Scientist: The target is a bacterial AMP-binding enzyme C-terminal domain-containing protein.

Target sequence: MKSFKRTGGENIYPAELEELLVGVPGLAEAVVIGRPDNTWGEVPLVVAVRQAESSTTDEDVLAVFVDRVARFKRPKAVTWVGALPRTAMGKVQKHVLRDDLA

Starting minibinder: QAASRNRFFEENGVMFRHLNRVASESAAILRELGLSSELLRELARALAEFLRARDALLRGEPGSDDRFEDAAPRLVESYRAVRAAQ

Backbone model:
């Protein structure tokens, strides 16, 4: 089944990347945001909260996407934070992350 | 639920807008300046391969993801080398 059929060619969908991170050992939570890139214009970045006492590495997280996501769509890096910023309703504030990590 | 239609990457298309702009500007440079230098000849080769790789990607051809991954940086690097030489 083909899932990439419109919208100016291949789009990178953060929600699809985030779904692959659900249940990954050592991650308390994670989201995917766009980060500016000199070559690609923008690339995906994982922003993750580590489970207490976890030794999970950047490489462990990035390996989740190998053989599941085309190389150019894969997150290029992982940034570890103490907590994800959220609204009172519990929604992650990705714009705050982009501003903080810019 | 408009989340998929309004997703940052889908709605903005930053990667593809960026690459398509570089391709368009590269084509314009080549129309104006031709193939008189090695930098321009490499730009022409990189542009031609990028356009073929992009078409293959849009068609879903086998191996097109890797081809596109290789072609896009080559185009951008060559474009920048030409711009820096001006």
């Amino acid at each position: 089944m083909k899932s990439f059929k419109r919208t100016g060619g291949e789009n990178i969908y953060p929600a699809e990347l985030e779904e692959l991170l659900v249940g990954v050992p050592g991650l308390a939570e994670a989201v995917v945001i766009g980060r500016p890139d000199n070559t690609w214009g923008e690339v995906p970045l994982v922003v993750a909260v580590r489970q207490a006492e976890s030794s999970t590495t950047d490489e462990d997280v990035l390996a989740v996407f190998v053989d599941r996501v085309a190389r150019f769509k894969r997150p290029k890096a992982v940034t570890w934070v103490g907590a994800l910023p959220r609204t009172a309703m519990g929604k992650v504030q990705k714009h705050v992350l982009r501003d903080d990590l810019a | 639920q408009a989340a998929s239609r309004n997703r940052f990457f889908e709605e903005n298309g930053v990667m593809f807008r960026h690459l398509n702009r570089v391709a368009s500007e590269s084509a314009a440079i080549l129309r104006e300046l031709g193939l008189s230098s090695e930098l321009l000849r490499e730009l022409a080769r990189a542009l031609a391969e990028f356009l073929r790789a992009r078409d293959a990607l849009l068609r879903g051809e086998p191996g097109s993801d890797d081809r596109f991954e290789d072609a896009a940086p080559r185009l951008v690097e060559s474009y920048r080398a030409v711009r820096a030489a001006q």

Colleague: All the structures and binding effects here come from computation rather than measurement.

Scientist: What happens when the binder changes leucine 57 to phenylalanine and aspartate 70 to asparagine? Leu57 rests against the target's Phe72, and Asp70 forms a salt bridge with its Arg71.

Colleague: Predicted binding is reduced, so the starting design remains the current lead. The variant has no reliable placement on the target. A bulkier ring may crowd Phe72, while asparagine gives up the charge pairing.

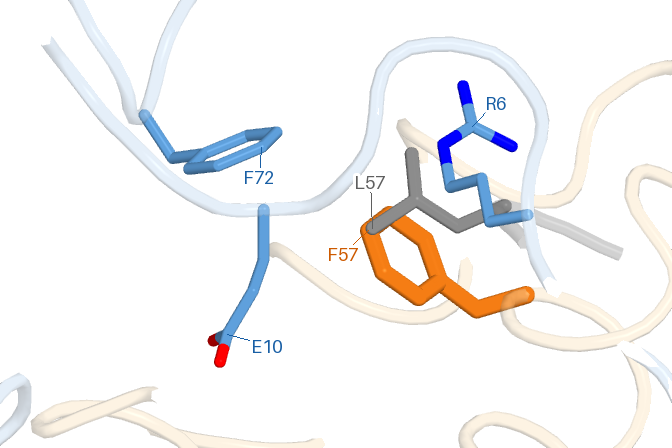
Leucine 57 to phenylalanine near the target's Arg6, Glu10 and Phe72, with the old side chain gray, the new one orange and target residues blue. These views use one predicted model apiece and draw its polar contacts as dashes; the description keeps to bonds found in a majority of the models.

Scientist: How about phenylalanine 9 to methionine, histidine 18 to glutamine and aspartate 66 to tryptophan? Phe9 touches the target's Ile12 and Pro44, and Asp66 pairs with its Arg71. His18 lies against the target's Trp40 and Gly41 and hydrogen-bonds to its Thr39 backbone.

Colleague: This variant is predicted to bind far worse, and its position is uncertain. Glutamine can hydrogen-bond but lacks histidine's flat ring, which might matter, though any of the three could be responsible.

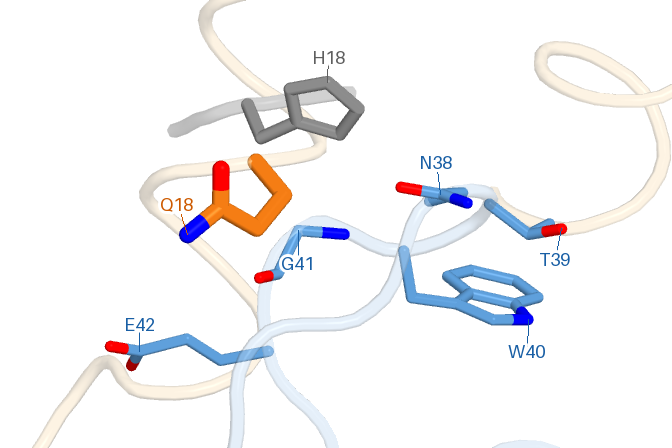
Histidine 18 to glutamine beside target residues Asn38 through Glu42.

Scientist: And arginine 7 to lysine with phenylalanine 68 to histidine? Arg7 leans on the target's Tyr13, and Phe68, in helix 3, meets its Trp40 and Phe72.

Colleague: The pair is predicted to be very damaging, leaving no trustworthy complex. Histidine is smaller and more polar than phenylalanine, probably a poor match for those two aromatic rings.

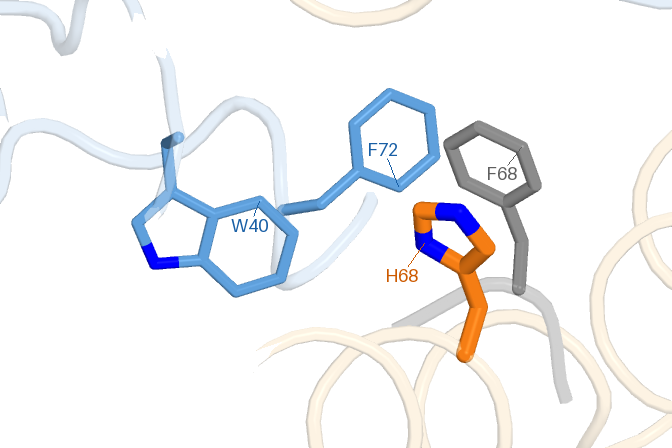
Phenylalanine 68 to histidine with the target's Trp40 and Phe72.

Scientist: Take phenylalanine 16 to leucine and glutamate 69 to arginine. Phe16 has no consistent target contact. Glu69 touches the target's Trp40, Arg71 and Phe72, hydrogen-bonding to the Phe72 backbone.

Colleague: It underperforms badly in silico, with no dependable binding geometry. One plausible cause is repulsion between the new arginine and the target's Arg71.

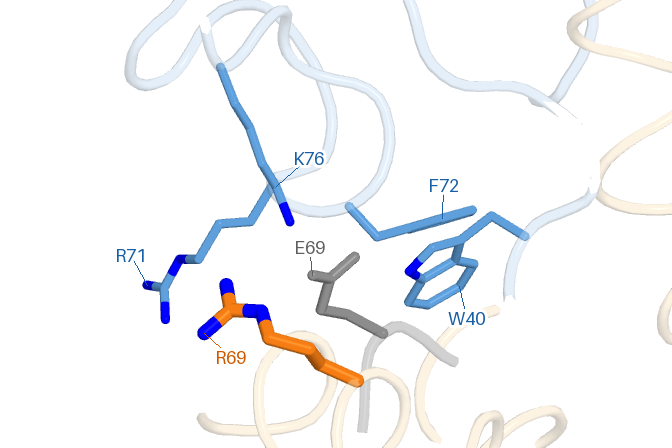
Glutamate 69 to arginine among the target's Trp40, Arg71, Phe72 and Lys76.

Scientist: What about aspartate 70 to tyrosine, proline 73 to asparagine and arginine 80 to glycine, all in helix 3? On the target, Asp70 pairs with Arg71, Pro73 touches Thr39 and Trp40, and Arg80 hydrogen-bonds to the Asn38 backbone.

Colleague: Predicted binding is sharply reduced, and the arrangement is unresolved. Losing both a charge pair and proline's nonpolar surface against Trp40 could explain it.

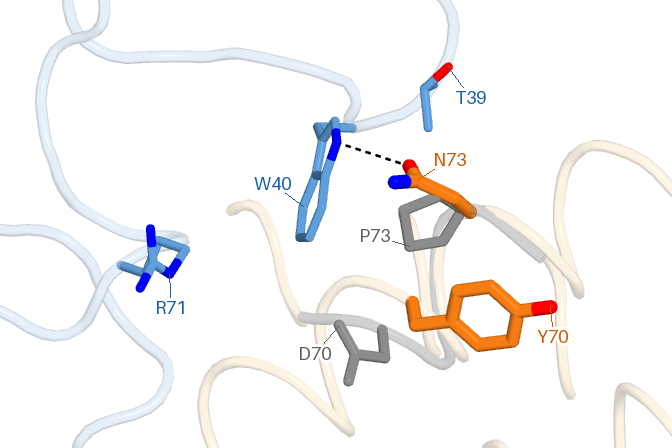
Proline 73 to asparagine and aspartate 70 to tyrosine near the target's Thr39, Trp40 and Arg71.

Scientist: Consider glutamate 10 to aspartate, valine 14 to alanine and phenylalanine 68 to leucine. Glu10 grazes the target's Arg6 and Asn11, Val14 meets its Glu42, and Phe68 its Trp40 and Phe72.

Colleague: That variant is predicted to bind worse and has no clear docking position. Leucine is nonpolar but may cover those rings less well than phenylalanine, though the other mutations cloud the comparison.

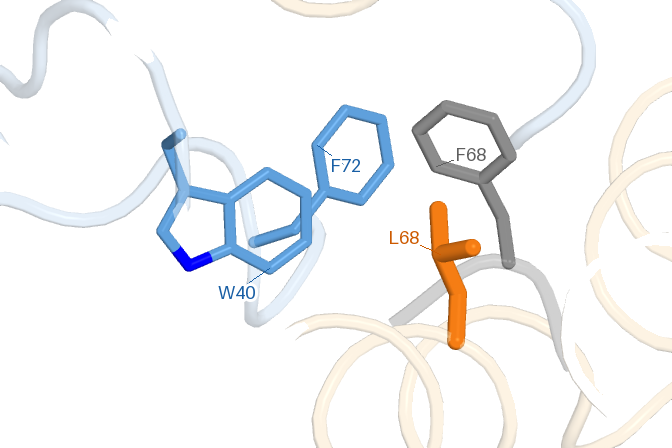
Phenylalanine 68 to leucine beside the target's Trp40 and Phe72.

Scientist: How do phenylalanine 9 to tryptophan, leucine 58 to phenylalanine and aspartate 66 to glutamate fare? Those positions contact the target's Ile12 and Pro44, its Gly8 and Gly9, and its Arg71, respectively.

Colleague: Predicted binding is essentially unchanged, so they aren't kept. The binder shifts: Trp9 only brushes the target's Asn11 and Ile12, Phe58 meets its Arg6, and Glu66 has no lasting partner. The binder also loses Glu69's hydrogen bond and Asp70's salt bridge, suggesting neither is indispensable.

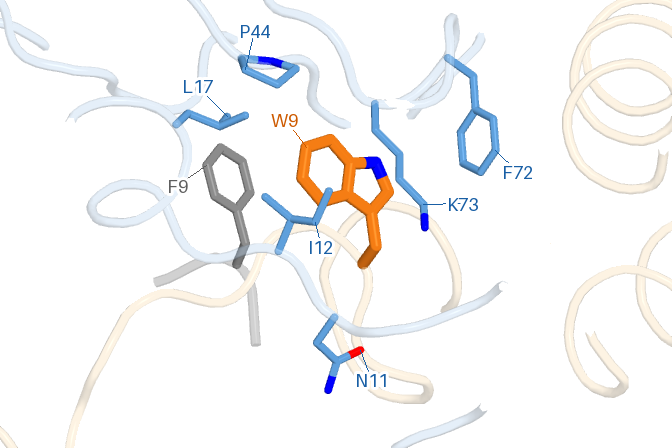
Phenylalanine 9 to tryptophan near the target's Asn11, Ile12 and Pro44, with the old binder overlaid on the new pose.

Scientist: And glutamate 10 to glycine, valine 14 to leucine and aspartate 66 to asparagine? These have the light contact with the target's Arg6 and Asn11, the contact with its Glu42, and a salt bridge to its Arg71.

Colleague: They are predicted to be tolerated, with about the same result, and the current lead stays. Gly10 skims the target's Glu10, Leu14 still meets Glu42, and Asn66 hydrogen-bonds to Arg71. A neutral polar partner apparently suffices there.

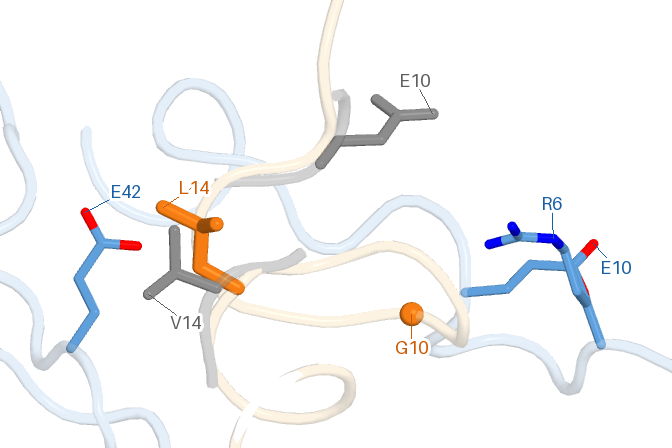
Glutamate 10 to glycine and valine 14 to leucine near the target's Arg6, Glu10 and Glu42, with the old binder overlaid on the new pose.

Scientist: What of valine 14 to isoleucine, arginine 59 to lysine and glutamate 69 to lysine? Val14 touches the target's Glu42, Arg59 has no regular contact, and Glu69 sits against the target's Trp40, Arg71 and Phe72.

Colleague: Binding is predicted to be much worse, without a credible complex. As with arginine at 69, a positive charge approaches the target's Arg71, so repulsion is again a suspect.

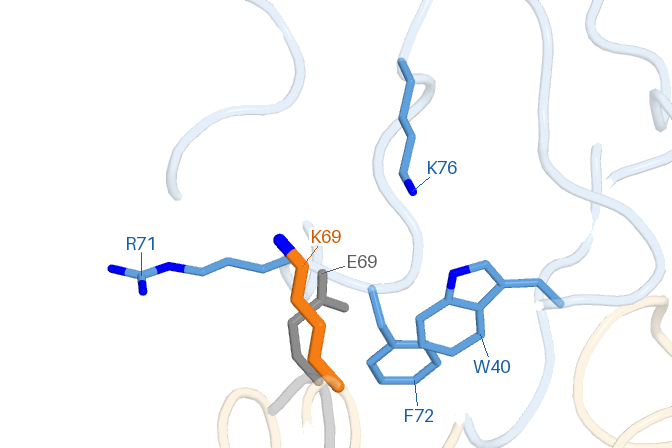
Glutamate 69 to lysine among the target's Trp40, Arg71, Phe72 and Lys76.

Scientist: Suppose we change arginine 5 to tyrosine, phenylalanine 16 to methionine and valine 76 to threonine. Only Val76 consistently touches the target, at Thr39.

Colleague: The variant falls far behind in silico and cannot be placed with confidence. Threonine makes a nonpolar contact more polar, but that hardly accounts for so large a drop.

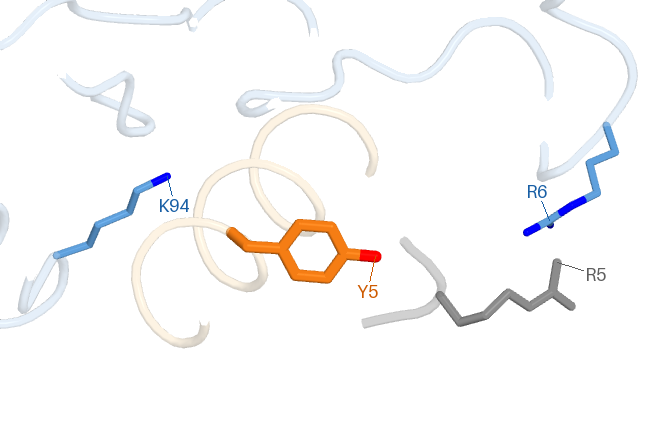
Arginine 5 to tyrosine with the target's Arg6 and Lys94, the variant overlaid on the earlier design's pose.

Scientist: What does valine 14 to proline do alone? That is the helix 1 residue against the target's Glu42.

Colleague: Predicted binding is improved, and this becomes the current lead. Pro14 keeps the Glu42 contact, while the binder's Phe8 loses its own. Proline restricts the backbone and may favor a useful local shape, though the contacts themselves don't explain the gain.

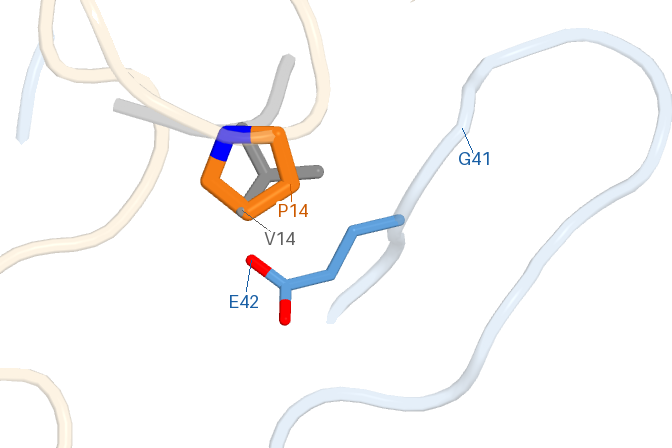
Valine 14 to proline beside the target's Gly41 and Glu42.

Scientist: With Pro14 in place, how about asparagine 6 to phenylalanine, glutamate 11 to asparagine and methionine 15 to glutamate? Asn6 brushes the target's Tyr13 and Pro14, Glu11 has no stable partner, and Met15 lies against the target's Trp40 and Phe72.

Colleague: These are predicted to be severely damaging, and no convincing pose emerges. Burying a negative charge against two aromatic rings is a likely cost.

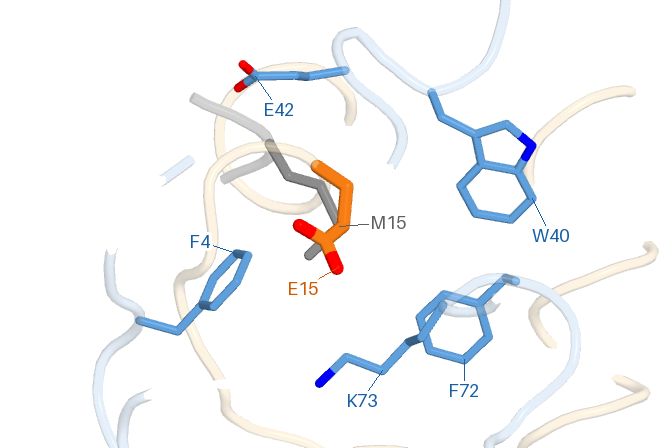
Methionine 15 to glutamate near the target's Trp40, Glu42, Phe72 and Lys73.

Scientist: And phenylalanine 8 to methionine, leucine 57 to isoleucine and aspartate 65 to isoleucine? Phe8 now shares a backbone hydrogen bond with the target's Ile12 and fits among its Pro14, Leu17, Val32 through Gly34, and Pro44. Leu57 touches the target's Glu10 and Phe72, and Asp65 its Ala70 and Phe72.

Colleague: Predicted binding is greatly reduced, with the binder's placement in doubt. Two branched isoleucines might fit poorly around the target's Phe72, but their effect can't be separated from the methionine's.

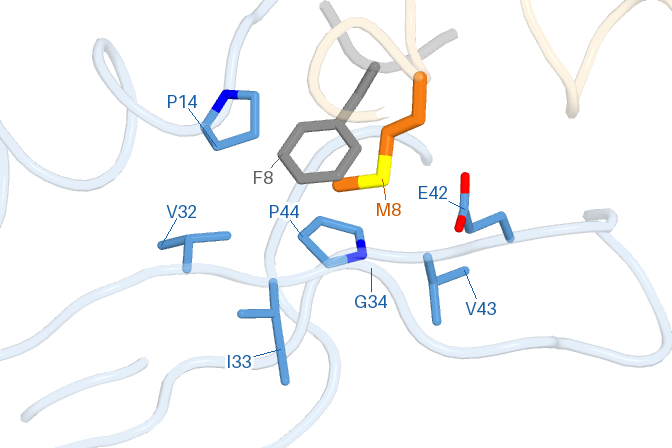
Phenylalanine 8 to methionine near the target's Pro14, Val32, Ile33, Gly34 and Pro44.

Scientist: What about just histidine 18 to asparagine? His18 here hydrogen-bonds to the target's backbone at Asn38 and Thr39 and rests on Trp40 and Gly41.

Colleague: That single mutation is predicted to bind far worse, and it yields no reliable structure of the complex. Asparagine probably lacks the reach and ring surface to do both jobs, which also fits the glutamine variant's decline.

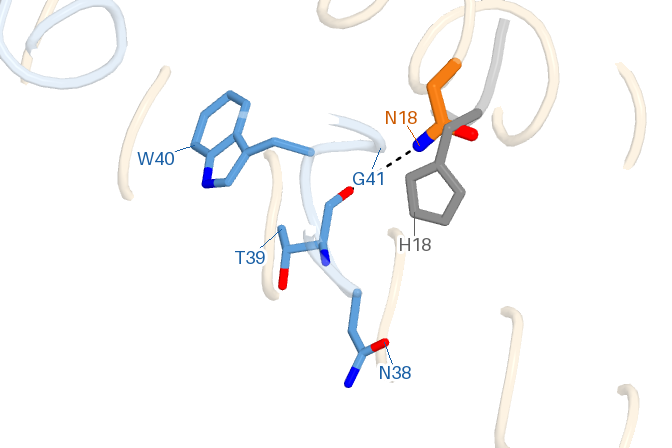
Histidine 18 to asparagine beside the target's Asn38, Thr39, Trp40 and Gly41.

Scientist: Now arginine 5 to asparagine, leucine 57 to phenylalanine and arginine 80 to glutamate? Arg5 forms a salt bridge with the target's Glu42, though near its like-charged Arg98. Leu57 meets the target's Glu10 and Phe72, and Arg80 bonds to its Asn38 backbone.

Colleague: This variant strongly underperforms the current lead in silico and finds no definite position. Phenylalanine at 57 again accompanies a loss, consistent with crowding, although removing Arg5's salt bridge may contribute.

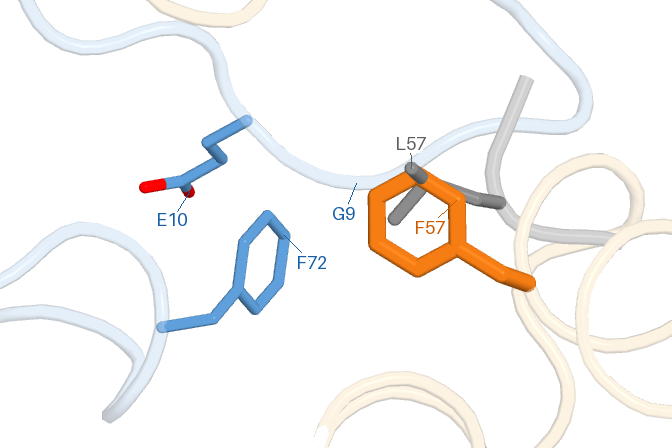
Leucine 57 to phenylalanine near the target's Gly9, Glu10 and Phe72.

Scientist: Take serine 4 to arginine, isoleucine 29 to leucine and glutamate 69 to alanine. Ser4 grazes the target's Arg98, and Ile29 makes no regular contact. Glu69 touches the target's Trp40, Arg71 and Phe72 and now pairs with its Lys76.

Colleague: The combination is predicted to be advantageous and becomes the current lead. Ala69 touches only Arg71, Arg4 and Leu29 have no steady partners, and the binder's Phe8 loses its contacts with the target's Ile12. A small neutral residue may fit at 69 without the repulsion suspected for lysine and arginine, but no mutation can be credited alone.

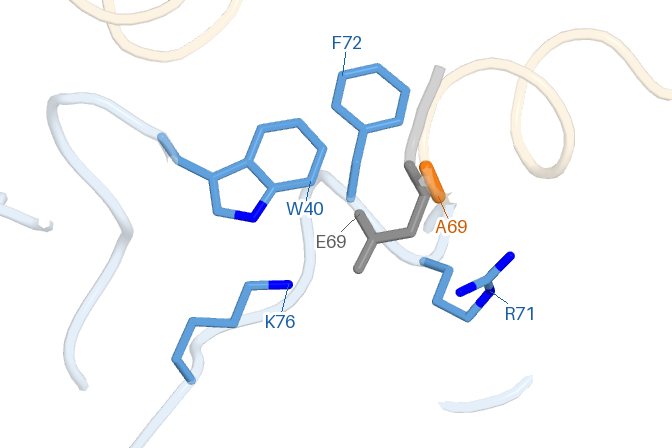
Glutamate 69 to alanine among the target's Trp40, Arg71, Phe72 and Lys76.

Scientist: From there, what about asparagine 12 to tyrosine, tyrosine 79 to leucine and arginine 80 to aspartate? Only Arg80 has a persistent contact, with the target's Asn38.

Colleague: It outperforms the current lead in silico and replaces it. Tyr12 lies against the target's Tyr13, Pro14 and Lys73 and hydrogen-bonds to the Lys73 backbone, while Leu79 and Asp80 make no lasting contact. The binder shifts, moving Phe8 onto the target's Phe72 and Lys73 and giving Glu11 a backbone hydrogen bond with the target's Asn11. Tyrosine's ring and hydroxyl plausibly drive the gain, and Arg80's bond appears expendable.

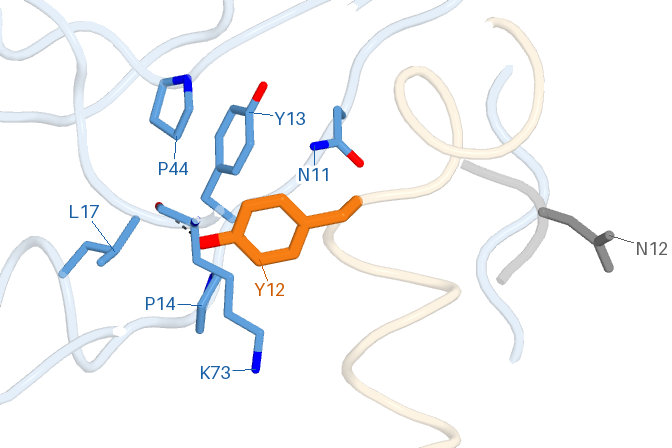
Asparagine 12 to tyrosine near the target's Tyr13, Pro14 and Lys73, with the old binder overlaid on the new pose.

Scientist: How do phenylalanine 8 to tyrosine, histidine 18 to tyrosine and leucine 19 to glutamate compare? On the target, Phe8 touches Phe72 and Lys73, His18 holds the loop from Thr39 to Gly41, and Leu19 meets Trp40.

Colleague: Predicted binding is drastically reduced, and the pose is unreliable. Tyrosine may be too long to reproduce histidine's hydrogen bond, and glutamate brings charge to a nonpolar contact.

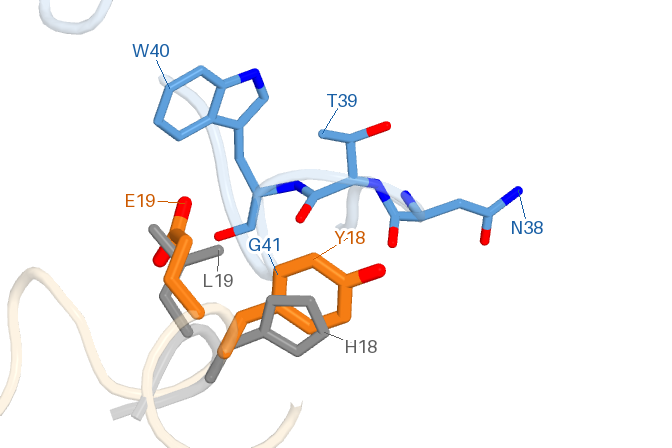
Histidine 18 to tyrosine and leucine 19 to glutamate beside target residues Asn38 through Gly41, the variant overlaid on the earlier design's pose.

Scientist: And alanine 2 to glutamate with phenylalanine 8 to leucine? Ala2 has no consistent contact, while Phe8 rests against the target's Phe72 and Lys73.

Colleague: This variant is predicted to bind better and becomes the current lead. Glu2 has no steady partner, and Leu8 only brushes those two target residues. The contacts don't explain the improvement, but a ring at 8 seems unnecessary in this pose.

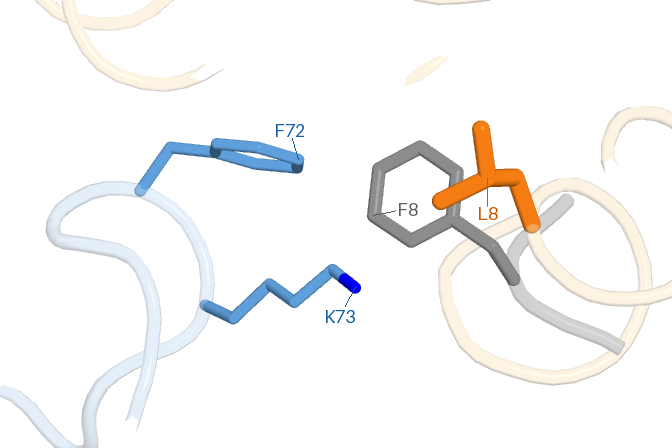
Phenylalanine 8 to leucine beside the target's Phe72 and Lys73.

Scientist: Which design is best overall?

Colleague: That one, with a confidently modelled interface and far better predicted binding than the start. It carries Glu2, Arg4, Leu8, Tyr12, Pro14, Leu29, Ala69, Leu79 and Asp80.

Final sequence: QEARRNRLFEEYGPMFRHLNRVASESAALLRELGLSSELLRELARALAEFLRARDALLRGEPGSDDRFADAAPRLVESLDAVRAAQ

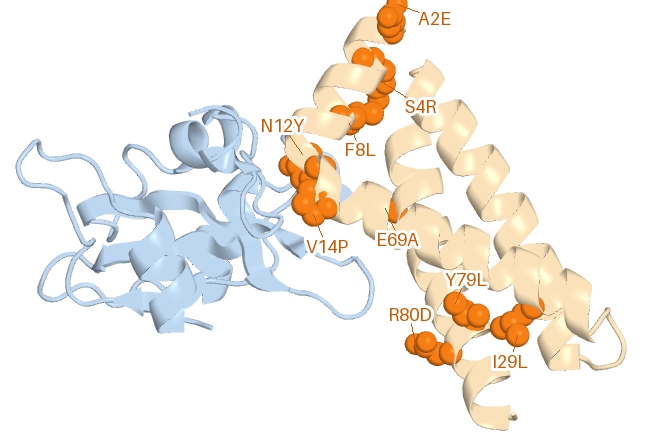
The whole final complex, with the target pale blue, the binder pale orange and side chains that differ from the start as orange spheres.

Scientist: So what does this target want from a binder?

Colleague: The predictions favor nonpolar cover for the target's Trp40 and Phe72. The binder's Met15 and Phe68 touch both; Leu19, Ala72 and Pro73 meet Trp40; and Phe16, Leu57 and Asp65 meet Phe72. They favor histidine at 18, bonding to the target's Thr39 backbone, and proline at 14, against its Asn11 and Glu42. These two have the clearest support, from single mutations.

Around the target's Arg71, they favor acidic or polar partners at binder positions 66 and 70 and a small neutral residue at 69. Tyrosine at 12 extends the interface to the target's Tyr13, Pro14 and Lys73.

They disfavor replacing His18 and, less certainly because the mutations come in groups, positive charge at 69, negative charge at 15 or 19, a smaller or more polar residue at 68, and phenylalanine or isoleucine at 57.